# Fitting a nanobody to a bacterial nucleotidyl transferase domain protein

The starting design is a nanobody lying against a largely helical face of its target, a bacterial polymerase nucleotidyl transferase domain-containing protein. All structures and binding effects here are model predictions, and experiments might disagree.

Target: MQRSVEEYKERIQNNDYTLFMKQAIIRKLNDFFALQPIEKAWIFGSYSRGEETRKSDMDILVRFDHNANITLFKYAGMVNTLQELLHKKIDLVEEGQLKDFAGESADTDKILIYERRT

Starting binder: QVQLVESGGGLVQAGGSLRLSCTASGRPFDIDVIAWFRQAPGKERDRVSAIIWDADFPWYHDSVKGRFTISRDNAKNTVYLQMNSLKPEDTAVYYCAAELLGAPESDPGPDYWGQGTQVTVSS

Folding the sequences together gives this model.
Amino acid sequence: MQRSVEEYKERIQNNDYTLFMKQAIIRKLNDFFALQPIEKAWIFGSYSRGEETRKSDMDILVRFDHNANITLFKYAGMVNTLQELLHKKIDLVEEGQLKDFAGESADTDKILIYERRT
Amino acid sequence: QVQLVESGGGLVQAGGSLRLSCTASGRPFDIDVIAWFRQAPGKERDRVSAIIWDADFPWYHDSVKGRFTISRDNAKNTVYLQMNSLKPEDTAVYYCAAELLGAPESDPGPDYWGQGTQVTVSS
């Protein structure tokens, strides 16, 4: 019992800093998305499940504004900027583009991180 | 690149206070968190406090909450660690470090380190 208390305190401390770092990432993403024609964005995959490593890709699901006319050039620019901001490979996926298995997994795991306010 | 220089270490009696400074130079670009670490003789280097640069959002290890305060001076590119109610177990070399966003579990962790400043708390 007492051995478990010491391990529990250590785990809580580690989780607390992990949450701190995740909040830093989400804030930076929100500042970026606010400047884009994006209605909503989610994190999914390993980052949403807490299974990521420093080398893990970050999987981001986006819903663009319904009137947005996103060119391939604009899309690639967003990916490049996100990769520079977060120092990692970004997999930016538009909502509805995932195939059956991936779509179901993303819907299960996804966490809303950005939603435009009027 | 980024250089980090600590100052403010020294010898103080238990119950006393010290303020550490960490000045960043050459900073552009990719640093999102400034952290303080400490390493006592024969011990691992432990994270003590951190601050998210753009959000002025601090974090503290439980062992220092209520005694230490991290803060930032935008005009001077400097982060401070105010250490109050110091105890002998706070004796260590204190390091300023810069961390990039992403997965935090990489060892050795931070991407840039200062050279350290000694803090000694006598009984």

CDR2 covers target Phe20 and its neighbours, CDR1 forms a salt bridge with target Lys28, and CDR3 reaches target Tyr17, Ile25, Arg54 and His87. Numbering is sequential along each chain, following no antibody scheme, and residues belong to the binder unless marked as the target's. Each trial modifies the best design so far, called the reference.

## 1. Ala55→Ser/Leu100→Ala

Ala55 in CDR2 rests against target Arg27, and Leu100 in CDR3 against target His87. Are these mutations bad news for binding?

Result: No, good news: predicted binding rises, and both are kept. Those two contacts fade, but Asp54 replaces Asp32 in pairing with target Lys28, and Asp107 pairs with target Arg54. The rearranged salt bridges may explain the gain.

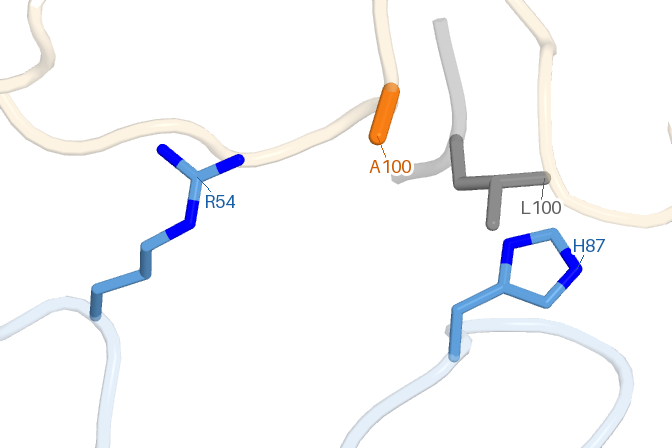
Leu100→Ala near target Arg54 and His87, with the old side chain gray, the new one orange and target residues blue. Here and below, any dashes link polar atoms that lie close in one sampled model; the description keeps to bonds found in a majority of the models.

## 2. Phe29→Tyr/Leu101→Glu

Phe29 in CDR1 lies against target His87, sharing a backbone hydrogen bond, while Leu101 in CDR3 covers target Met21, Ile25 and Lys28. Is binding tightened or loosened?

Result: Greatly loosened, by the look of the prediction. Glu101 turns to target His87, which Tyr29 now only grazes. A carboxylate probably suits leucine's greasy patch poorly, though either mutation could contribute.

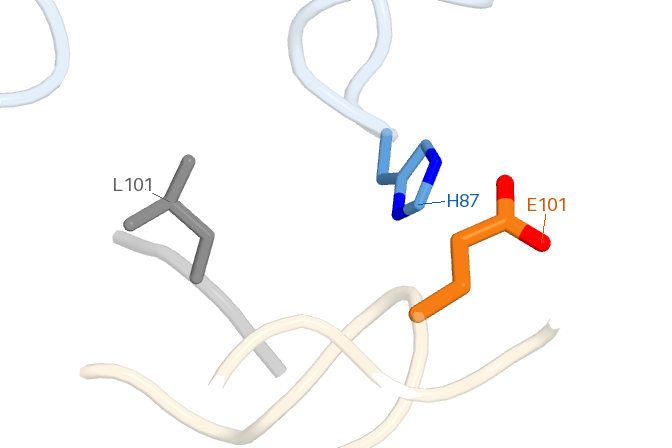
Leu101→Glu near target His87, with the old binder overlaid on the new pose.

## 3. Gly102→Val/Asp111→Leu

In CDR3, Gly102 skims target Met21 and Ile25, and Asp111 brushes target Arg54. What is the net effect on binding?

Result: Essentially none is predicted, so the reference stays. Val102 nestles among target Ile25, Tyr47, Leu86 and Lys88, and Leu111 meets target Arg54. Losing Phe29's backbone hydrogen bond, or the negative charge near that arginine, may offset the added packing.

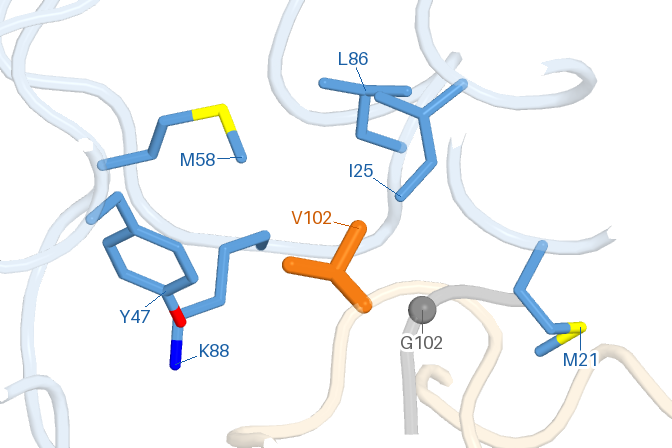
Gly102→Val among target Ile25, Tyr47, Leu86 and Lys88.

## 4. Asp30→Glu/Ile52→Val

Asp30 in CDR1 hardly reaches target His87, while Ile52 in CDR2 sits on target Phe20 and Ala24. Is this pair bad news for binding?

Result: No, computed binding improves, and both mutations carry forward. Glu30 remains peripheral, the smaller Val52 retains only target Phe20, and Phe29 loses its backbone hydrogen bond. These contacts do not explain the gain.

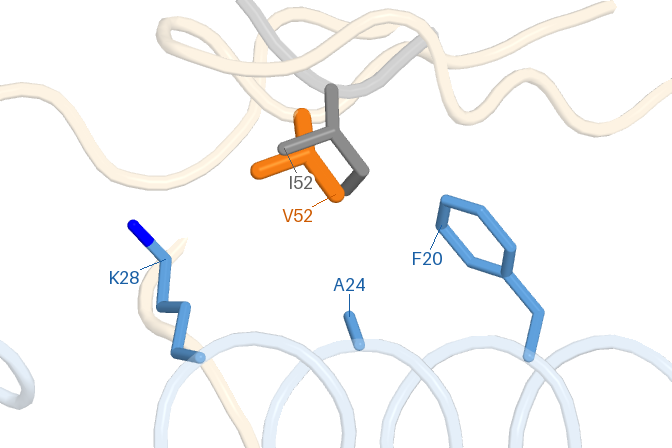
Ile52→Val beside target Phe20, Ala24 and Lys28.

## 5. Glu99→Arg/Pro104→Ser/Asp107→Val

In CDR3, Glu99 hydrogen-bonds to target Tyr17, Pro104 leans on target Thr53 and Arg54, and Asp107 forms a salt bridge with that arginine. Does binding tighten or loosen?

Result: It is predicted to loosen sharply, and the binder can no longer be placed reliably. Removing two acids and adding a positive charge plausibly disfavors the approach to target Arg54, but no single mutation can be blamed.

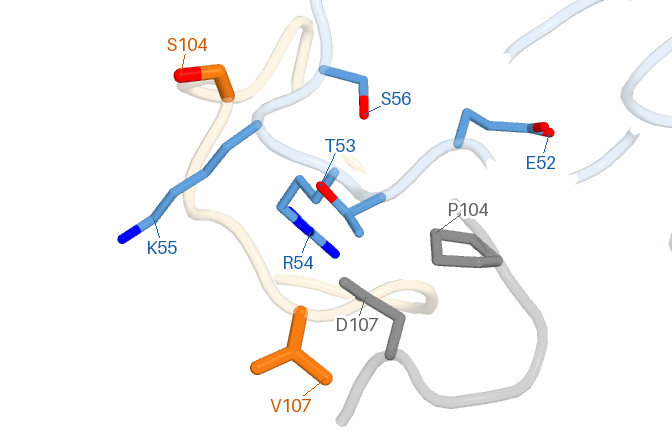
Pro104→Ser/Asp107→Val near target Glu52, Thr53 and Arg54, with the variant overlaid on the earlier pose.

## 6. Asp32→Lys/Phe57→Gly

Asp32 in CDR1 hydrogen-bonds to target His87, and Phe57 in CDR2 spans target Phe20, Gln23, Ala24 and Arg27. What is the net effect?

Result: A large net loss in predicted binding. Lys32 loses the hydrogen bond, and Gly57 scarcely reaches target Phe20. Stripping the ring from this helix probably costs packing, and the charge reversal may add to the damage.

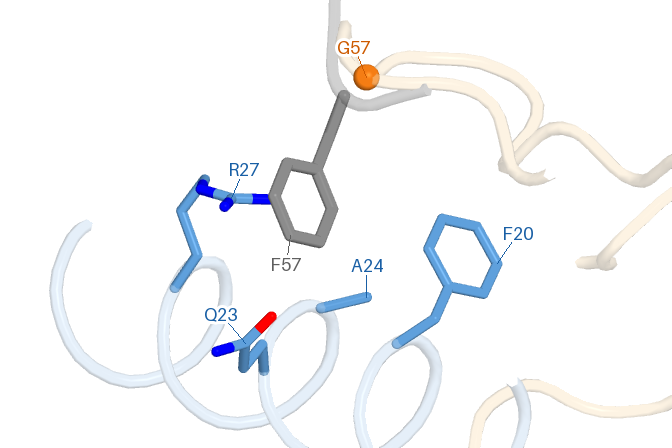
Phe57→Gly opposite target Phe20, Gln23, Ala24 and Arg27.

## 7. Asp32→Ile/Asp54→Glu/Pro58→Glu

Asp32 bonds to target His87. In CDR2, Asp54 pairs with target Lys28 and Pro58 grazes target Phe20. Is changing all three bad news?

Result: Yes, modelled binding suffers badly. The binder shifts, Ile32 settles on target Met21, Ala24, Ile25 and Lys28, and Glu54 finds no lasting partner despite keeping its charge. The new hydrophobic contacts apparently cannot repay the lost polar ones.

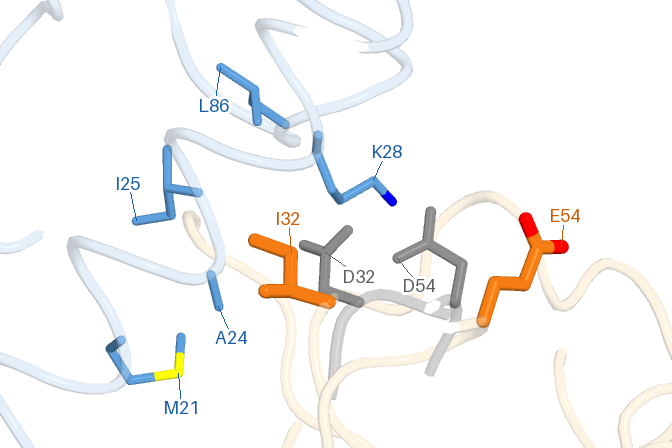
Asp32→Ile/Asp54→Glu near target Met21, Ala24, Ile25 and Lys28, with the old binder overlaid on the new pose.

## 8. Phe57→Leu/Asp107→Ser

Phe57 stretches from target Phe20 to target Arg27, and Asp107 pairs with target Arg54. Is binding tightened or loosened?

Result: Loosened, according to the prediction. Leu57 retains target Phe20 and Ala24 but misses target Gln23 and Arg27, while neutral Ser107 cannot form a salt bridge. Either loss could be responsible.

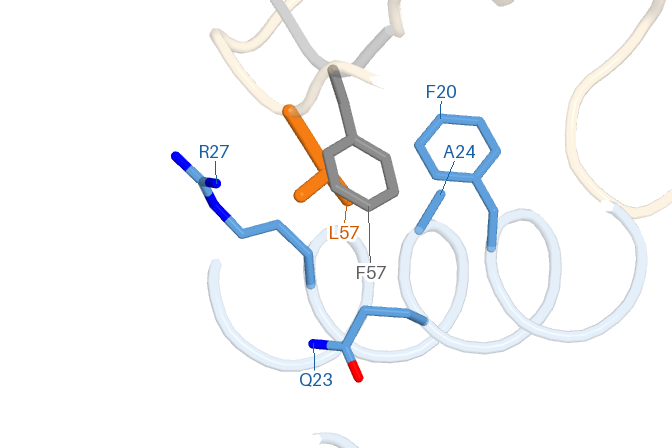
Phe57→Leu beside target Phe20, Gln23, Ala24 and Arg27.

## 9. Phe57→Tyr/Gly102→Leu

Phe57 lies along the target helix, while Gly102 only skims target Met21, Ile25, Glu52 and Lys88. What is the net effect on binding?

Result: A predicted net gain, and both mutations join the reference. Tyr57 keeps the ring's contacts and adds a hydrogen bond to target Gln23. Leu102 fills a pocket lined by target Ile25, Tyr47, Met58, Leu86 and Lys88, with a backbone hydrogen bond to target Tyr47. Phe29 and Asp107 also gain backbone hydrogen bonds.

Leucine reaches target Met58, as valine in trial 3 does not, so fuller burial may help. The accompanying mutations differ, however, leaving the credit uncertain.

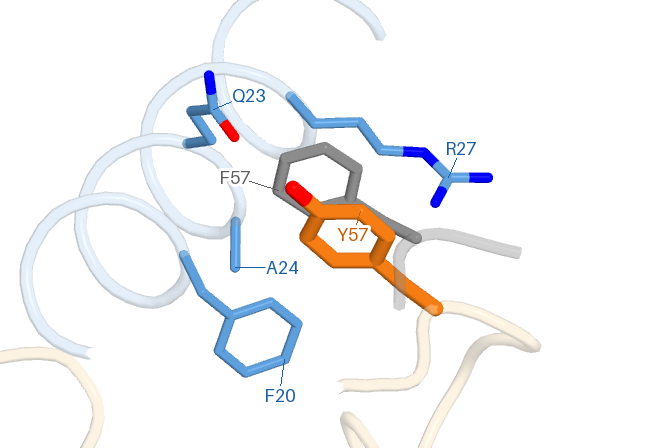
Phe57→Tyr beside target Phe20, Gln23, Ala24 and Arg27.

## 10. Ala100→Thr/Pro104→Ala

Ala100 brushes target Met21, and Pro104 rests on the target loop of Glu52, Thr53 and Arg54. Do these mutations spell bad news?

Result: Yes, predicted binding suffers. Thr100 adds little, Ala104 leaves the target, and Asp107 loses its packing and backbone hydrogen bond with target Arg54. Proline's rigid ring may hold this stretch of CDR3 in place.

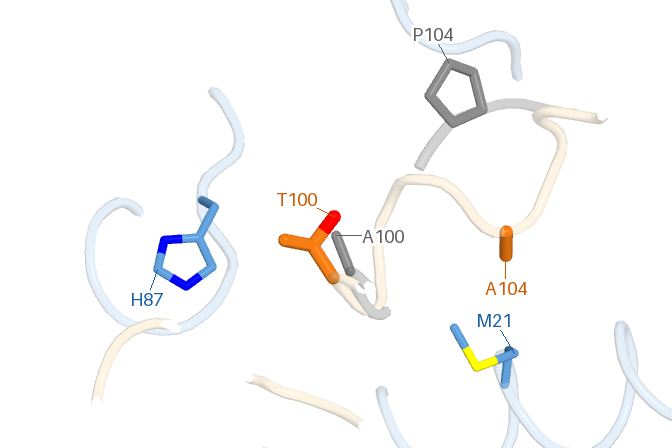
Ala100→Thr/Pro104→Ala with target Met21 and His87, the old binder overlaid on the new pose.

## 11. Phe29→Ser/Asp107→Gly/Gly109→Asp

Phe29 has a backbone hydrogen bond with target His87. Asp107 grips target Arg54, which its CDR3 neighbour Gly109 only grazes. Does binding tighten or loosen?

Result: It loosens in the model. Ser29 loses the bond, neither Gly107 nor Asp109 holds the target, and Pro104 slips off target Glu52 and Thr53. An acid two positions along seems no substitute for Asp107.

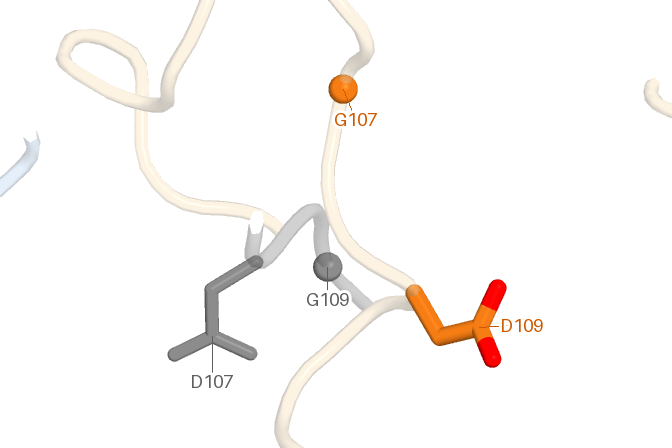
Asp107→Gly/Gly109→Asp, with the old binder overlaid on the new pose and no target residue near enough to draw.

## 12. Pro58→Thr/Ala103→Gly

Pro58 makes only glancing contact with target Phe20, as does Ala103 in CDR3 with target Arg54. What is the net effect?

Result: A net loss in computed binding. Thr58 stays marginal. Although framework Arg47 gains a hydrogen bond to target Tyr17, Pro104 and Asp107 lose some of their contacts with the target loop. Glycine may make CDR3 too flexible here.

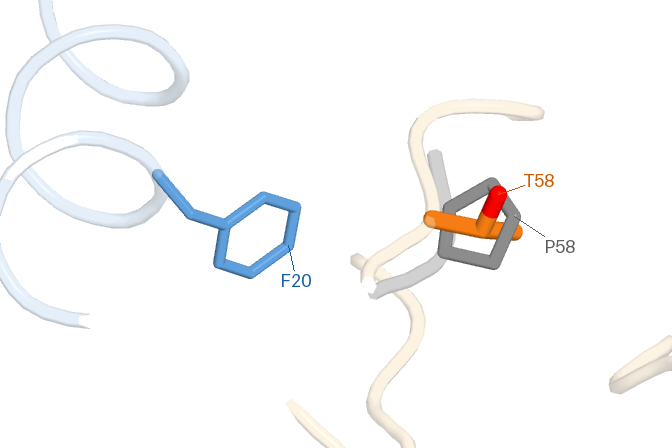
Pro58→Thr near target Phe20.

## 13. Leu102→Gln/Pro104→Ala

Leu102 occupies the pocket beside target Tyr47, and Pro104 lies on the loop carrying target Arg54. Is replacing them bad news?

Result: Yes, binding is expected to weaken. Gln102 leaves the pocket to hydrogen-bond with the backbone of target Arg54, and Ala104 makes a backbone hydrogen bond with target Glu52. These bonds probably fail to compensate for lost hydrophobic burial and Asp107's reduced contacts.

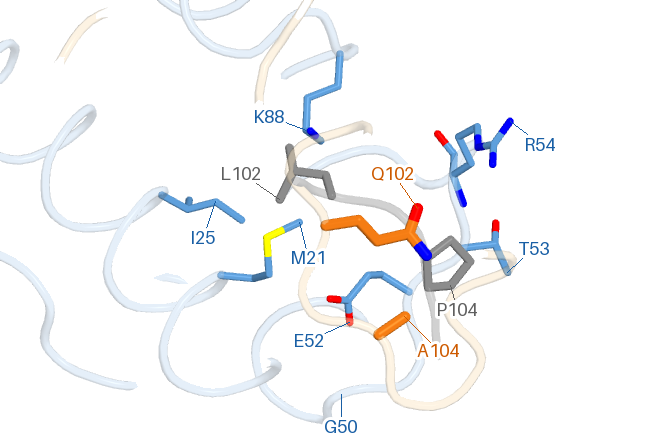
Leu102→Gln/Pro104→Ala near target Ile25, Glu52, Thr53 and Arg54.

## 14. Pro104→Ala/Glu105→Leu

Pro104 contacts target Glu52, Thr53 and Arg54, while neighbouring Glu105 just reaches target Thr18. Is binding tightened or loosened?

Result: Greatly loosened, the prediction suggests. Ala104 moves to target Met21, Leu105 settles on target Met21, Lys22 and Ile25, and Glu99 loses its packing against target Tyr17. Without proline's restraint, the new leucine may draw CDR3 into a less favorable arrangement.

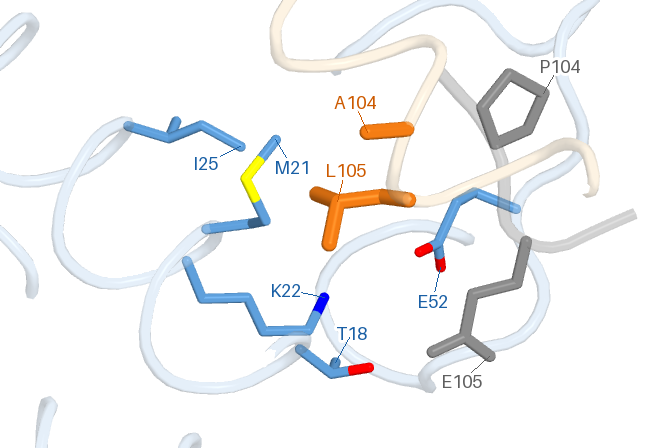
Pro104→Ala/Glu105→Leu near target Thr18, Met21, Lys22 and Ile25, with the old binder overlaid on the new pose.

## 15. Tyr57→Glu/Pro58→Thr/Gly109→Asp

Tyr57 covers target Phe20, Ala24 and Arg27 and hydrogen-bonds to target Gln23. Pro58 skims target Phe20, and Gly109 skims target Arg54. What is the net effect on binding?

Result: A predicted net gain, and all three are kept. Glu57 gives up target Phe20 and Gln23 but forms a salt bridge with target Arg27, while Val52 regains target Phe20. Thr58 remains peripheral. With Asp107 present, unlike in trial 11, Asp109 adds a backbone hydrogen bond to target Arg54. Engaging both arginines plausibly outweighs losing the ring, though no mutation is tested alone.

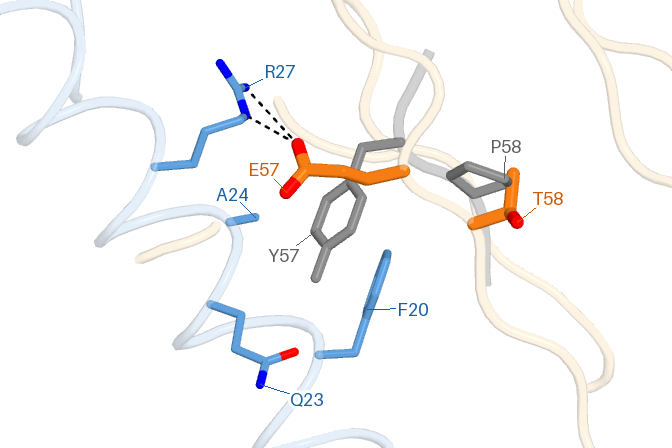
Tyr57→Glu/Pro58→Thr beside target Phe20, Gln23, Ala24 and Arg27.

## What this target wants

The best design comes from trial 15, building on trials 1, 4 and 9. It is predicted to bind far better than the start, with a confidently modelled interface.

Final binder: QVQLVESGGGLVQAGGSLRLSCTASGRPFEIDVIAWFRQAPGKERDRVSAIVWDSDETWYHDSVKGRFTISRDNAKNTVYLQMNSLKPEDTAVYYCAAEALLAPESDPDPDYWGQGTQVTVSS

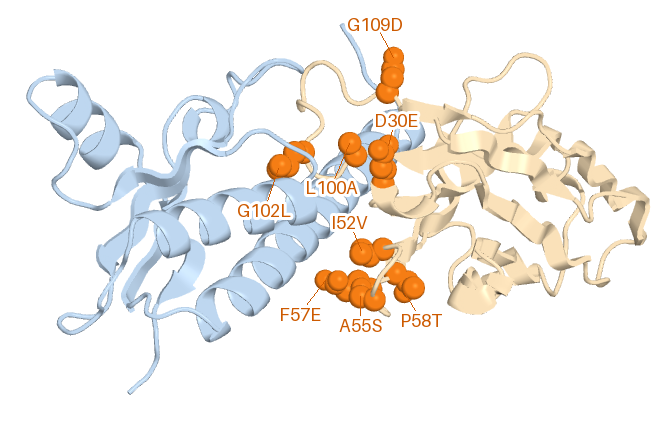
The final complex, with the target pale blue, the binder pale orange and side chains that differ from the start as orange spheres.

The predictions favor a hydrophobic centre: Trp59 against target Tyr17 and Phe20, Leu101 over target Met21 and Ile25, and Leu102 in the pocket reaching target Met58. Around it they favor acids facing basic residues, with Asp54 at target Lys28, Glu57 at target Arg27 and Asp107 at target Arg54. Position 57 also accommodates aromatic rings, which likewise reach target Arg27. Hydrogen bonds from Asp32 to target His87 and from Glu99 to target Tyr17 add polar anchors, and Pro104 appears to brace CDR3.

Because the mutations come in groups, these preferences are inferences. The predictions argue against polar replacements for Leu101 or Leu102, side chains at 57 that miss target Arg27, and giving up Asp32, Pro104 or Asp107. They also discourage gaining hydrophobic contacts at the price of displacing established ones.